Interviewer: The target is the focal adhesion kinase targeting (FAT) domain: MLWDDIPEPEFPKKPQNPSQIEGTQKLLNKDLANLISKMRLAQQNSGTSLSSEFQRQMLTASHALAVDAKNLLDAVDQAKLQANLAKPCSE

The starting design is a 70-residue minibinder: SSSEEREIIAKLFAIAVLIKSLRNPGKDIEEIKEEIRERASALLESADIDYDEIKEEVDEKIEEYSRELQ

How does it sit?

Designer: Its first helix lays Ile8, Leu12, Ile15 and Ile19 along a hydrophobic stretch of the target that includes Leu28, Leu32, Leu35, Met58, Leu65 and Leu73. From its third helix, Tyr65 and Glu68 meet target Ile36, and Leu69 meets target Met39. All structures and binding changes here are computed, with none confirmed by measurement.

Interviewer: Take Glu5→Lys in the binder's first helix. Glu5 rests on target Val76 and pairs with Lys80, but lies near Asp77.

Designer: The mutant is expected to be a stronger binder and becomes the reference, our design to beat. Lys5 forms a salt bridge with target Asp77 and packs against Leu73 and Val76. Replacing repulsion with attraction probably outweighs losing the Lys80 pairing.

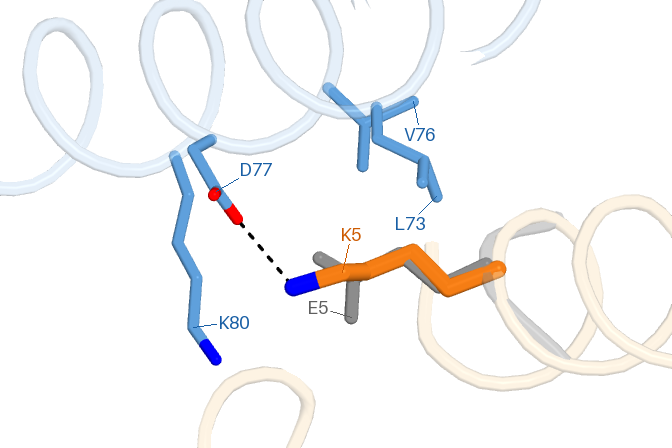
Glu5→Lys beside target Leu73, Val76, Asp77 and Lys80, with the old side chain gray, the new one orange and target residues blue. The close-ups each come from a single predicted structure, whose polar contacts are dashed; some don't hold up in repeat predictions, and the text doesn't count them.

Interviewer: What about Ile15→Ala + Ser46→Arg? Ile15 contacts target Leu32, Leu35 and Leu65, while Ser46, in the second helix, has no lasting contact.

Designer: Predicted affinity is higher, and both substitutions are kept. Ala15 only grazes those leucines, and Arg46 finds no steady partner. Binder Ile8 gains target Ala69 and Lys11 gains Leu32, while Ile19 loses Met39 and Met58. A smaller residue may let the helix settle differently, though neither substitution is isolated.

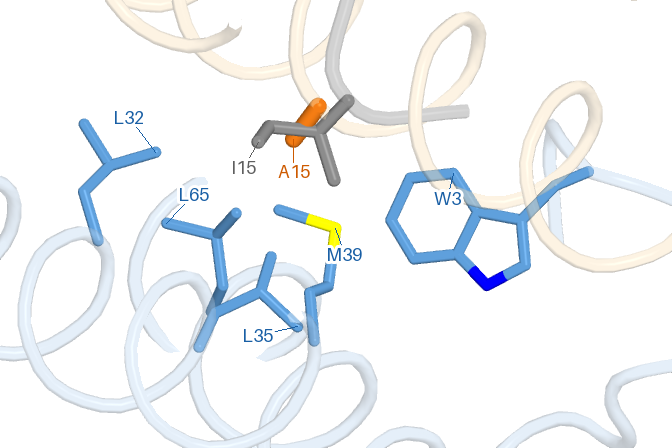
Ile15→Ala among target Leu32, Leu35 and Leu65.

Interviewer: And Ala16→Lys + Leu69→Arg? Ala16 touches Trp3 in the target's N-terminal loop, and Leu69 lies on target Met39 and Arg40.

Designer: The prediction is about level, so the reference stays. Lys16 loses the tryptophan. Arg69 keeps leucine's partners and adds hydrogen bonds with target Arg40 and Gln43. Its long carbon chain may stand in for leucine.

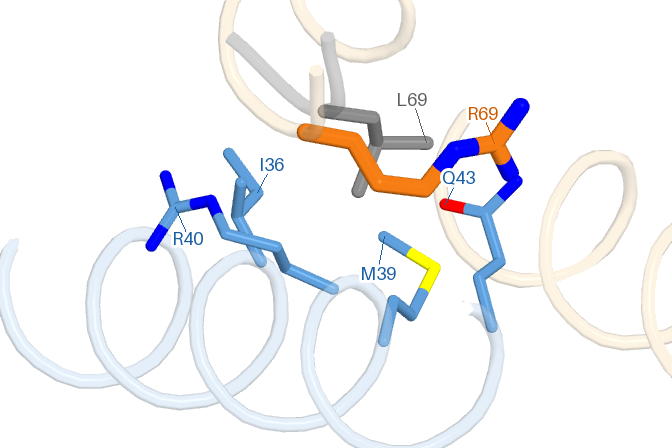
Leu69→Arg near target Met39, Arg40 and Gln43.

Interviewer: Consider Glu4→Ile + Leu69→Ile. Binder Glu4 just brushes target Val76, and Leu69 again starts on Met39 and Arg40.

Designer: This pair comes out ahead in the prediction and becomes the reference. Ile69 extends its packing to target Gln43, Ile4 lightly touches Gln25 and Val76, and binder Ile19 regains Met58. A better fit at 69 is plausible, but removing the charge at 4 could also contribute.

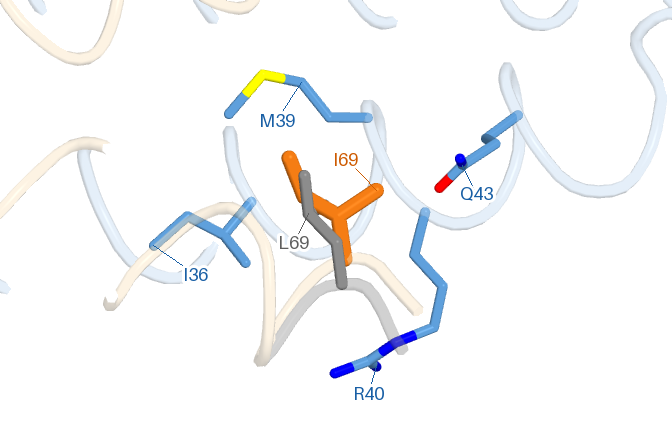
Leu69→Ile beside target Met39, Arg40 and Gln43.

Interviewer: How about Ile19→Met + Arg23→Met? Ile19 sits on target Leu35 and Met58, and Arg23 on Met58 and Leu59.

Designer: Predicted affinity hardly moves, and neither is kept. Met19 holds target Met58 and trades Leu35 for Leu2 and Ser62. Met23 keeps arginine's contacts, suggesting that chain length matters more there than charge.

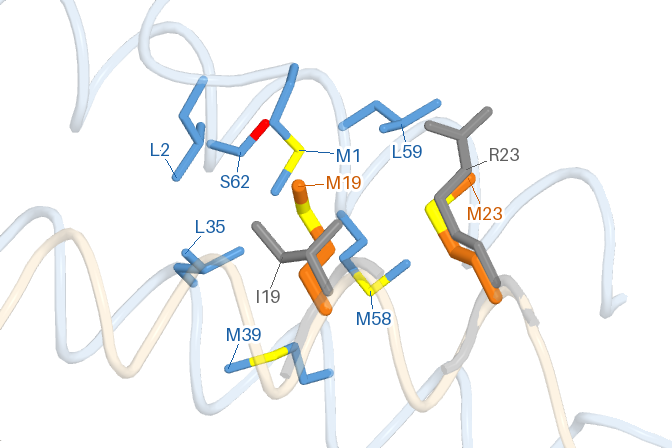
Ile19→Met + Arg23→Met near target Leu35, Met58, Leu59 and Ser62.

Interviewer: What of Ala15→Val + Glu68→Phe? Ala15 skims target Leu35 and Leu65, and Glu68 leans on Ile36.

Designer: It ties in the prediction, leaving the reference in place. Val15 packs against target Leu35, Met39 and Leu65, and Phe68 stays on Ile36, while binder Arg39 loses Trp3. Filling more space seems to bring no net benefit.

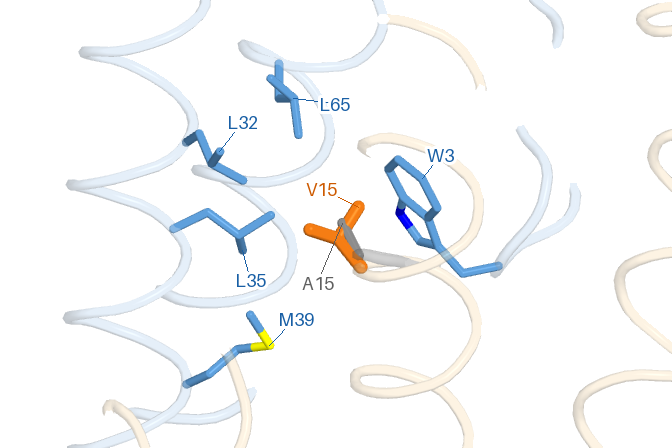
Ala15→Val among target Leu35, Met39 and Leu65.

Interviewer: Take Ile69→Asp + Gln70→Tyr. Ile69 covers target Met39, Arg40 and Gln43, and the terminal Gln70 grazes the latter two.

Designer: That is expected to be a much weaker binder, and it is dropped. Asp69 makes only glancing contact with target Arg40. Tyr70 displaces binder Glu68 as a partner of target Ile36, and new backbone hydrogen bonds form with Arg40. A short, charged side chain probably cannot replace isoleucine's hydrophobic cover.

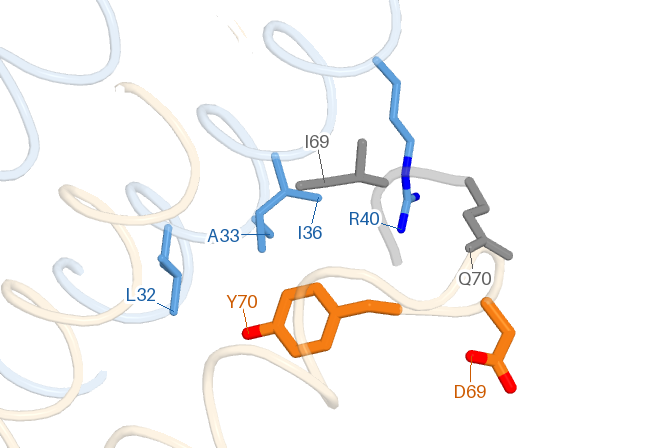
Ile69→Asp + Gln70→Tyr near target Ile36 and Arg40, with the old binder overlaid on the new pose.

Interviewer: In the binder's second helix, what about Ile36→Val + Arg39→Gln? Ile36 brushes target Trp3, and Arg39 lies against Trp3 and Asp4.

Designer: No real change in affinity is predicted, so the reference stands. Val36 packs on the tryptophan, while Gln39 meets target Met1 and makes a backbone hydrogen bond with Trp3. The loop apparently accepts either arrangement.

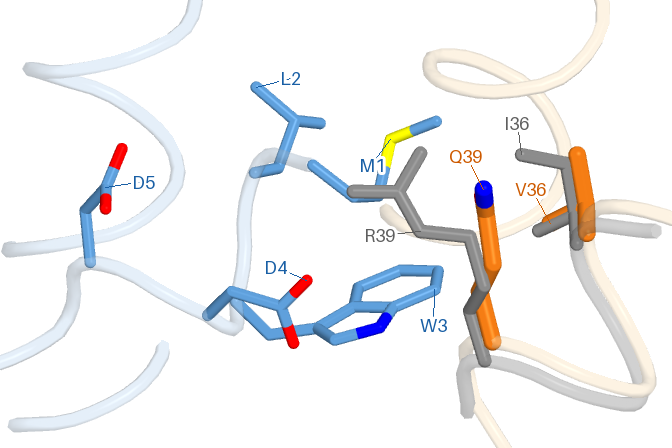
Ile36→Val + Arg39→Gln beside target Met1, Trp3 and Asp4.

Interviewer: And Lys27→Met + Leu43→His? Lys27, in a binder loop, has no steady partner, and Leu43 scarcely reaches target Leu73.

Designer: The mutant draws level in the prediction and is set aside. Met27 stays out of contact, while His43 packs against target Trp3 and hydrogen-bonds to it. That loop may be too mobile for an extra contact to pay.

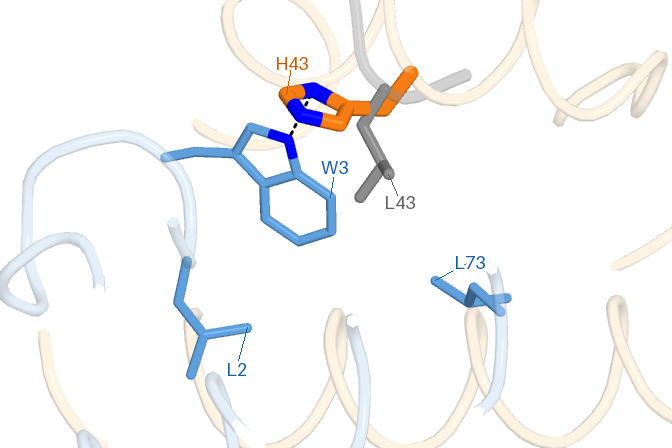
Leu43→His near target Trp3 and Leu73.

Interviewer: Consider Lys11→Phe + Arg39→Leu. Lys11 hydrogen-bonds to target Asn29 and rests on Leu32, while Arg39 touches Trp3 and Asp4.

Designer: Predicted affinity is far lower, so both are discarded. Phe11 keeps target Leu32 but cannot make the hydrogen bond, and binder Leu39 lets go of the loop. Each replaces a polar tip with a hydrocarbon, and either could account for the loss.

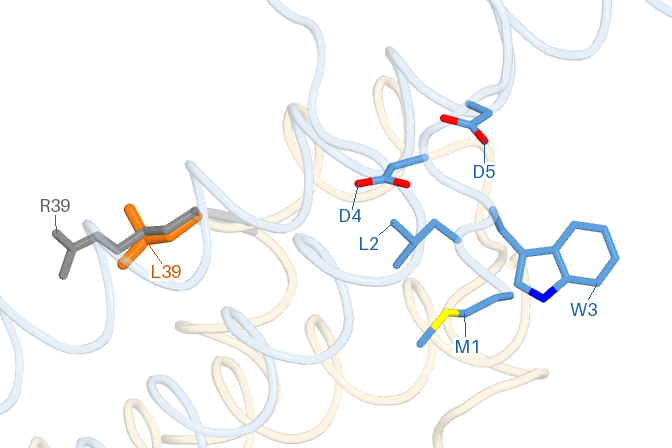
Arg39→Leu beside target Trp3 and Asp4.

Interviewer: How does Ile36→Leu + Ile69→Asn fare? Binder Ile36 is at the edge of target Trp3, and Ile69 spans Met39, Arg40 and Gln43.

Designer: It comes out far behind in the prediction and is dropped. Asn69 retains only target Met39. Binder Leu36 and Phe13 pack on Trp3, and binder Lys20 and Arg46 form salt bridges with target Asp5 and Asp77. Those gains apparently cannot repay the packing lost at 69.

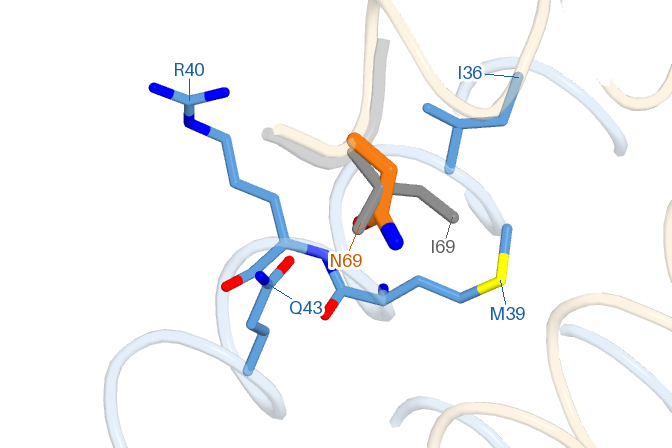
Ile69→Asn near target Met39, Arg40 and Gln43.

Interviewer: What about Glu68→Asp + Gln70→Trp? Glu68 contacts target Ile36, and Gln70 lightly touches Arg40 and Gln43.

Designer: It is expected to bind about as well as the reference, which stays. Asp68 only skims target Ile36 and Arg40, Trp70 lies on Gln43, and binder Arg46 pairs with Asp77. Both of Ile69's neighbours seem tolerant.

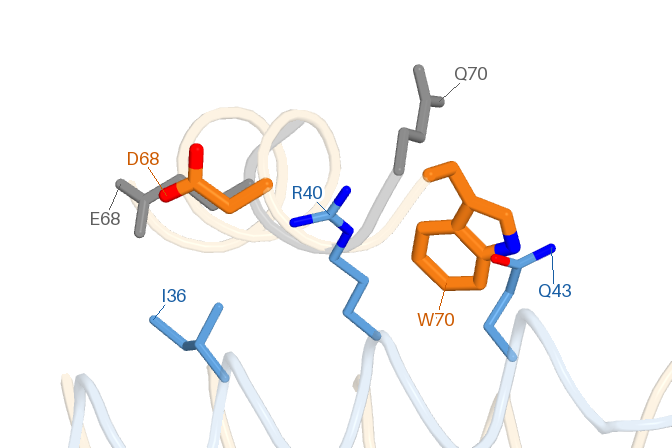
Glu68→Asp + Gln70→Trp beside target Ile36, Arg40 and Gln43.

Interviewer: And Leu18→Gln + Glu68→Leu? Leu18 rests on target Met39, and Glu68 on Ile36.

Designer: Predicted affinity is essentially unchanged, and neither is adopted. Both new residues keep those partners, although binder Arg39 loses Trp3 and Ile69 loses Arg40. These positions probably lie at the rim, where polar and hydrophobic side chains both serve.

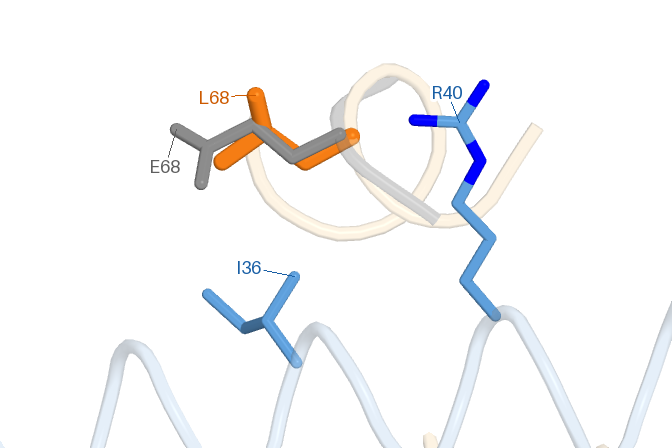
Glu68→Leu near target Ile36 and Arg40.

Interviewer: Take Lys11→Tyr + Ala15→Ser. Lys11 engages target Asn29 and Leu32, and Ala15 grazes Leu35 and Leu65.

Designer: A much weaker binder is expected, so the reference holds. Tyr11 preserves both contacts, including the hydrogen bond, and Ser15 touches its surroundings only lightly. Binder Leu12 loses target Leu65 and Arg39 loses Trp3, though Arg46 gains Asp77. A hydroxyl among leucines may be costly, or the ring at 11 may disturb the helix's seating.

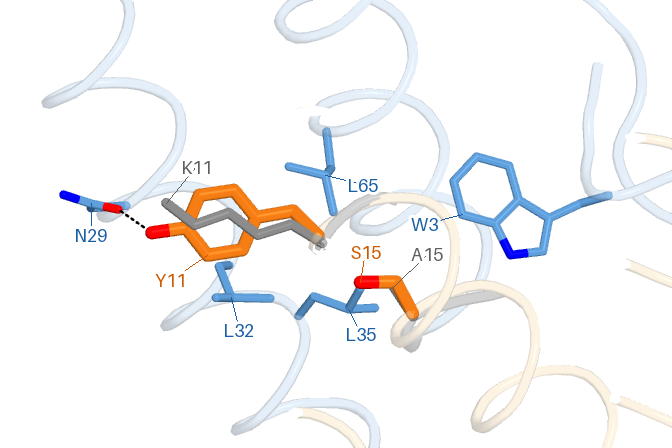
Lys11→Tyr + Ala15→Ser among target Asn29, Leu32, Leu35 and Leu65.

Interviewer: What of Arg23→His + Tyr65→Ala? Arg23 lies along target Met58 and Leu59, and binder Tyr65 covers Leu32 and Ile36.

Designer: The pair falls well behind in the prediction and is not kept. His23 hydrogen-bonds to target Gln55 but gives up Leu59, and Ala65 gives up Leu32. Binder Leu12 also loses target Leu65. Both side chains are shorter, so reduced hydrophobic cover is the likely cause, though their shares are unclear.

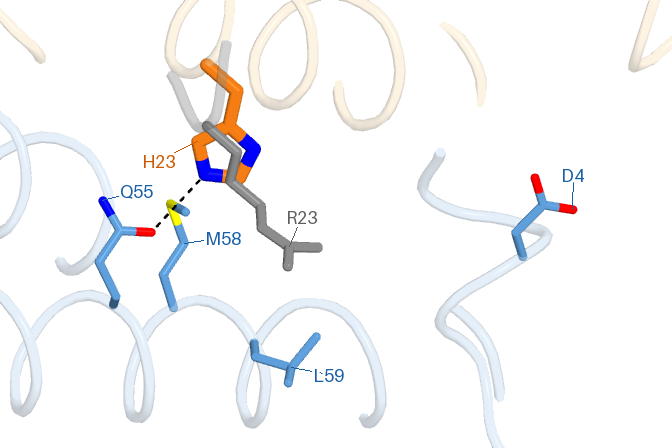
Arg23→His beside target Gln55, Met58 and Leu59.

Interviewer: How about Lys5→Arg + Ile69→Gln? Lys5 contacts target Leu73, Val76 and Asp77, and Ile69 contacts Met39, Arg40 and Gln43.

Designer: Predicted affinity is lower, and the mutant is dropped. Arg5 keeps lysine's contacts but comes near target Lys80, a like charge. Gln69 packs on Met39 and Arg40 and hydrogen-bonds with Arg40 and Gln43. Arginine made similar bonds at 69 in a mutant that tied, so glutamine's shorter carbon chain or the repulsion at 5 may be responsible.

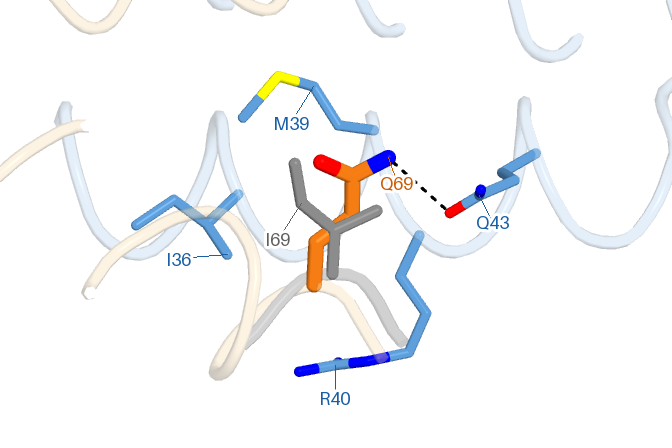
Ile69→Gln near target Met39, Arg40 and Gln43.

Interviewer: Consider Lys5→Glu + Lys11→Phe. Lys5 has its salt bridge to target Asp77, and Lys11 its hydrogen bond to Asn29.

Designer: It is expected to be a weaker binder, so both lysines stay. Glu5 pairs with target Lys80 but again faces Asp77. Phe11 packs on Leu28 and Leu32 without the hydrogen bond, and binder Ile9 loses Leu73. Undoing the charge swap could explain the result alone, so phenylalanine's cost remains uncertain.

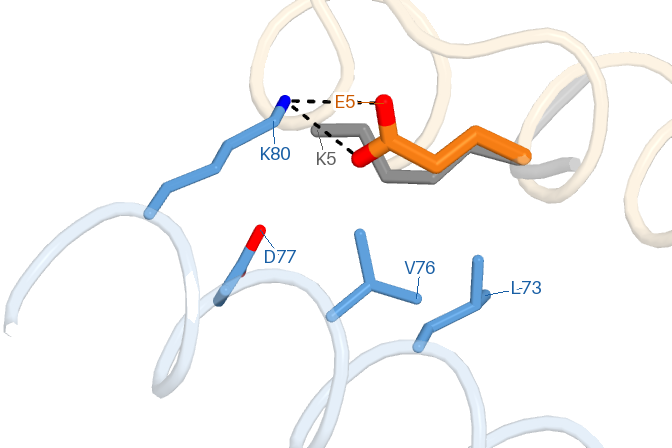
Lys5→Glu beside target Val76, Asp77 and Lys80.

Interviewer: And Leu22→His + Ile69→Glu? Both old residues touch target Met39 and Gln43, and Ile69 also meets Arg40.

Designer: Predicted affinity is much lower, and the reference stays. His22 adds target Met58, while binder Ile19 loses it. Glu69 makes a backbone hydrogen bond with Arg40, but no salt bridge, and loses Gln43. Placing two polar groups against target Met39 is probably unfavorable.

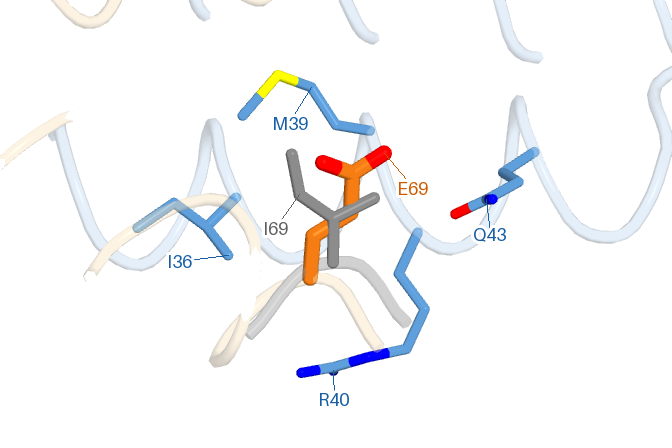
Ile69→Glu near target Met39, Arg40 and Gln43.

Interviewer: Which design is best overall?

Designer: The one carrying Glu4→Ile + Glu5→Lys + Ile15→Ala + Ser46→Arg + Leu69→Ile. It is expected to be a much stronger binder than the start, and its interface is modelled with confidence.

Its sequence is: SSSIKREIIAKLFAAAVLIKSLRNPGKDIEEIKEEIRERASALLERADIDYDEIKEEVDEKIEEYSREIQ

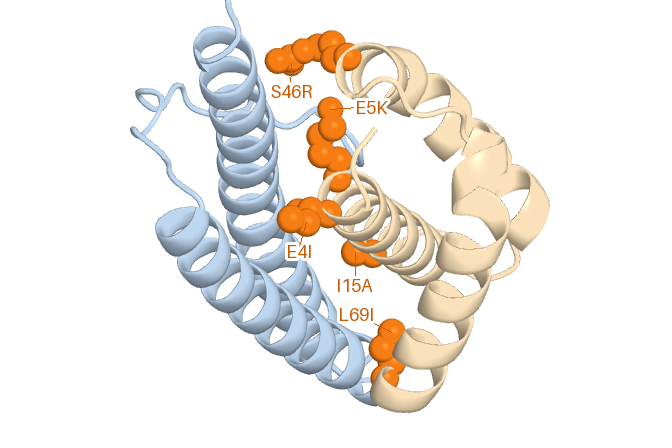
The whole final complex, with the target pale blue, the binder pale orange and side chains that differ from the start as orange spheres.

Interviewer: So what does this target want from a binder?

Designer: The predictions favor a hydrophobic face on the first helix, with binder Ile8, Ile9, Leu12, Ile19 and Leu22 running from target Leu73 to Met39 and Met58. Within that face, position 15 does well small and nonpolar, as alanine or valine. At the edges, they favor Lys5 opposite target Asp77, the only substitution judged alone, along with Lys11 by Asn29 and a long side chain at 23. On the third helix, they favor Tyr65 over target Leu32 and Ile36, and isoleucine at 69 against Met39, Arg40 and Gln43.

Binder positions 18 and 68 look forgiving, and extra contacts with the target's N-terminal loop bring no evident gain. The predictions argue against an acid at 5, and against aspartate, asparagine, glutamate or glutamine at 69. Aromatic rings at 11, serine at 15, histidine at 22 or 23, leucine at 39 and alanine at 65 also merit caution, although each appears only alongside another substitution.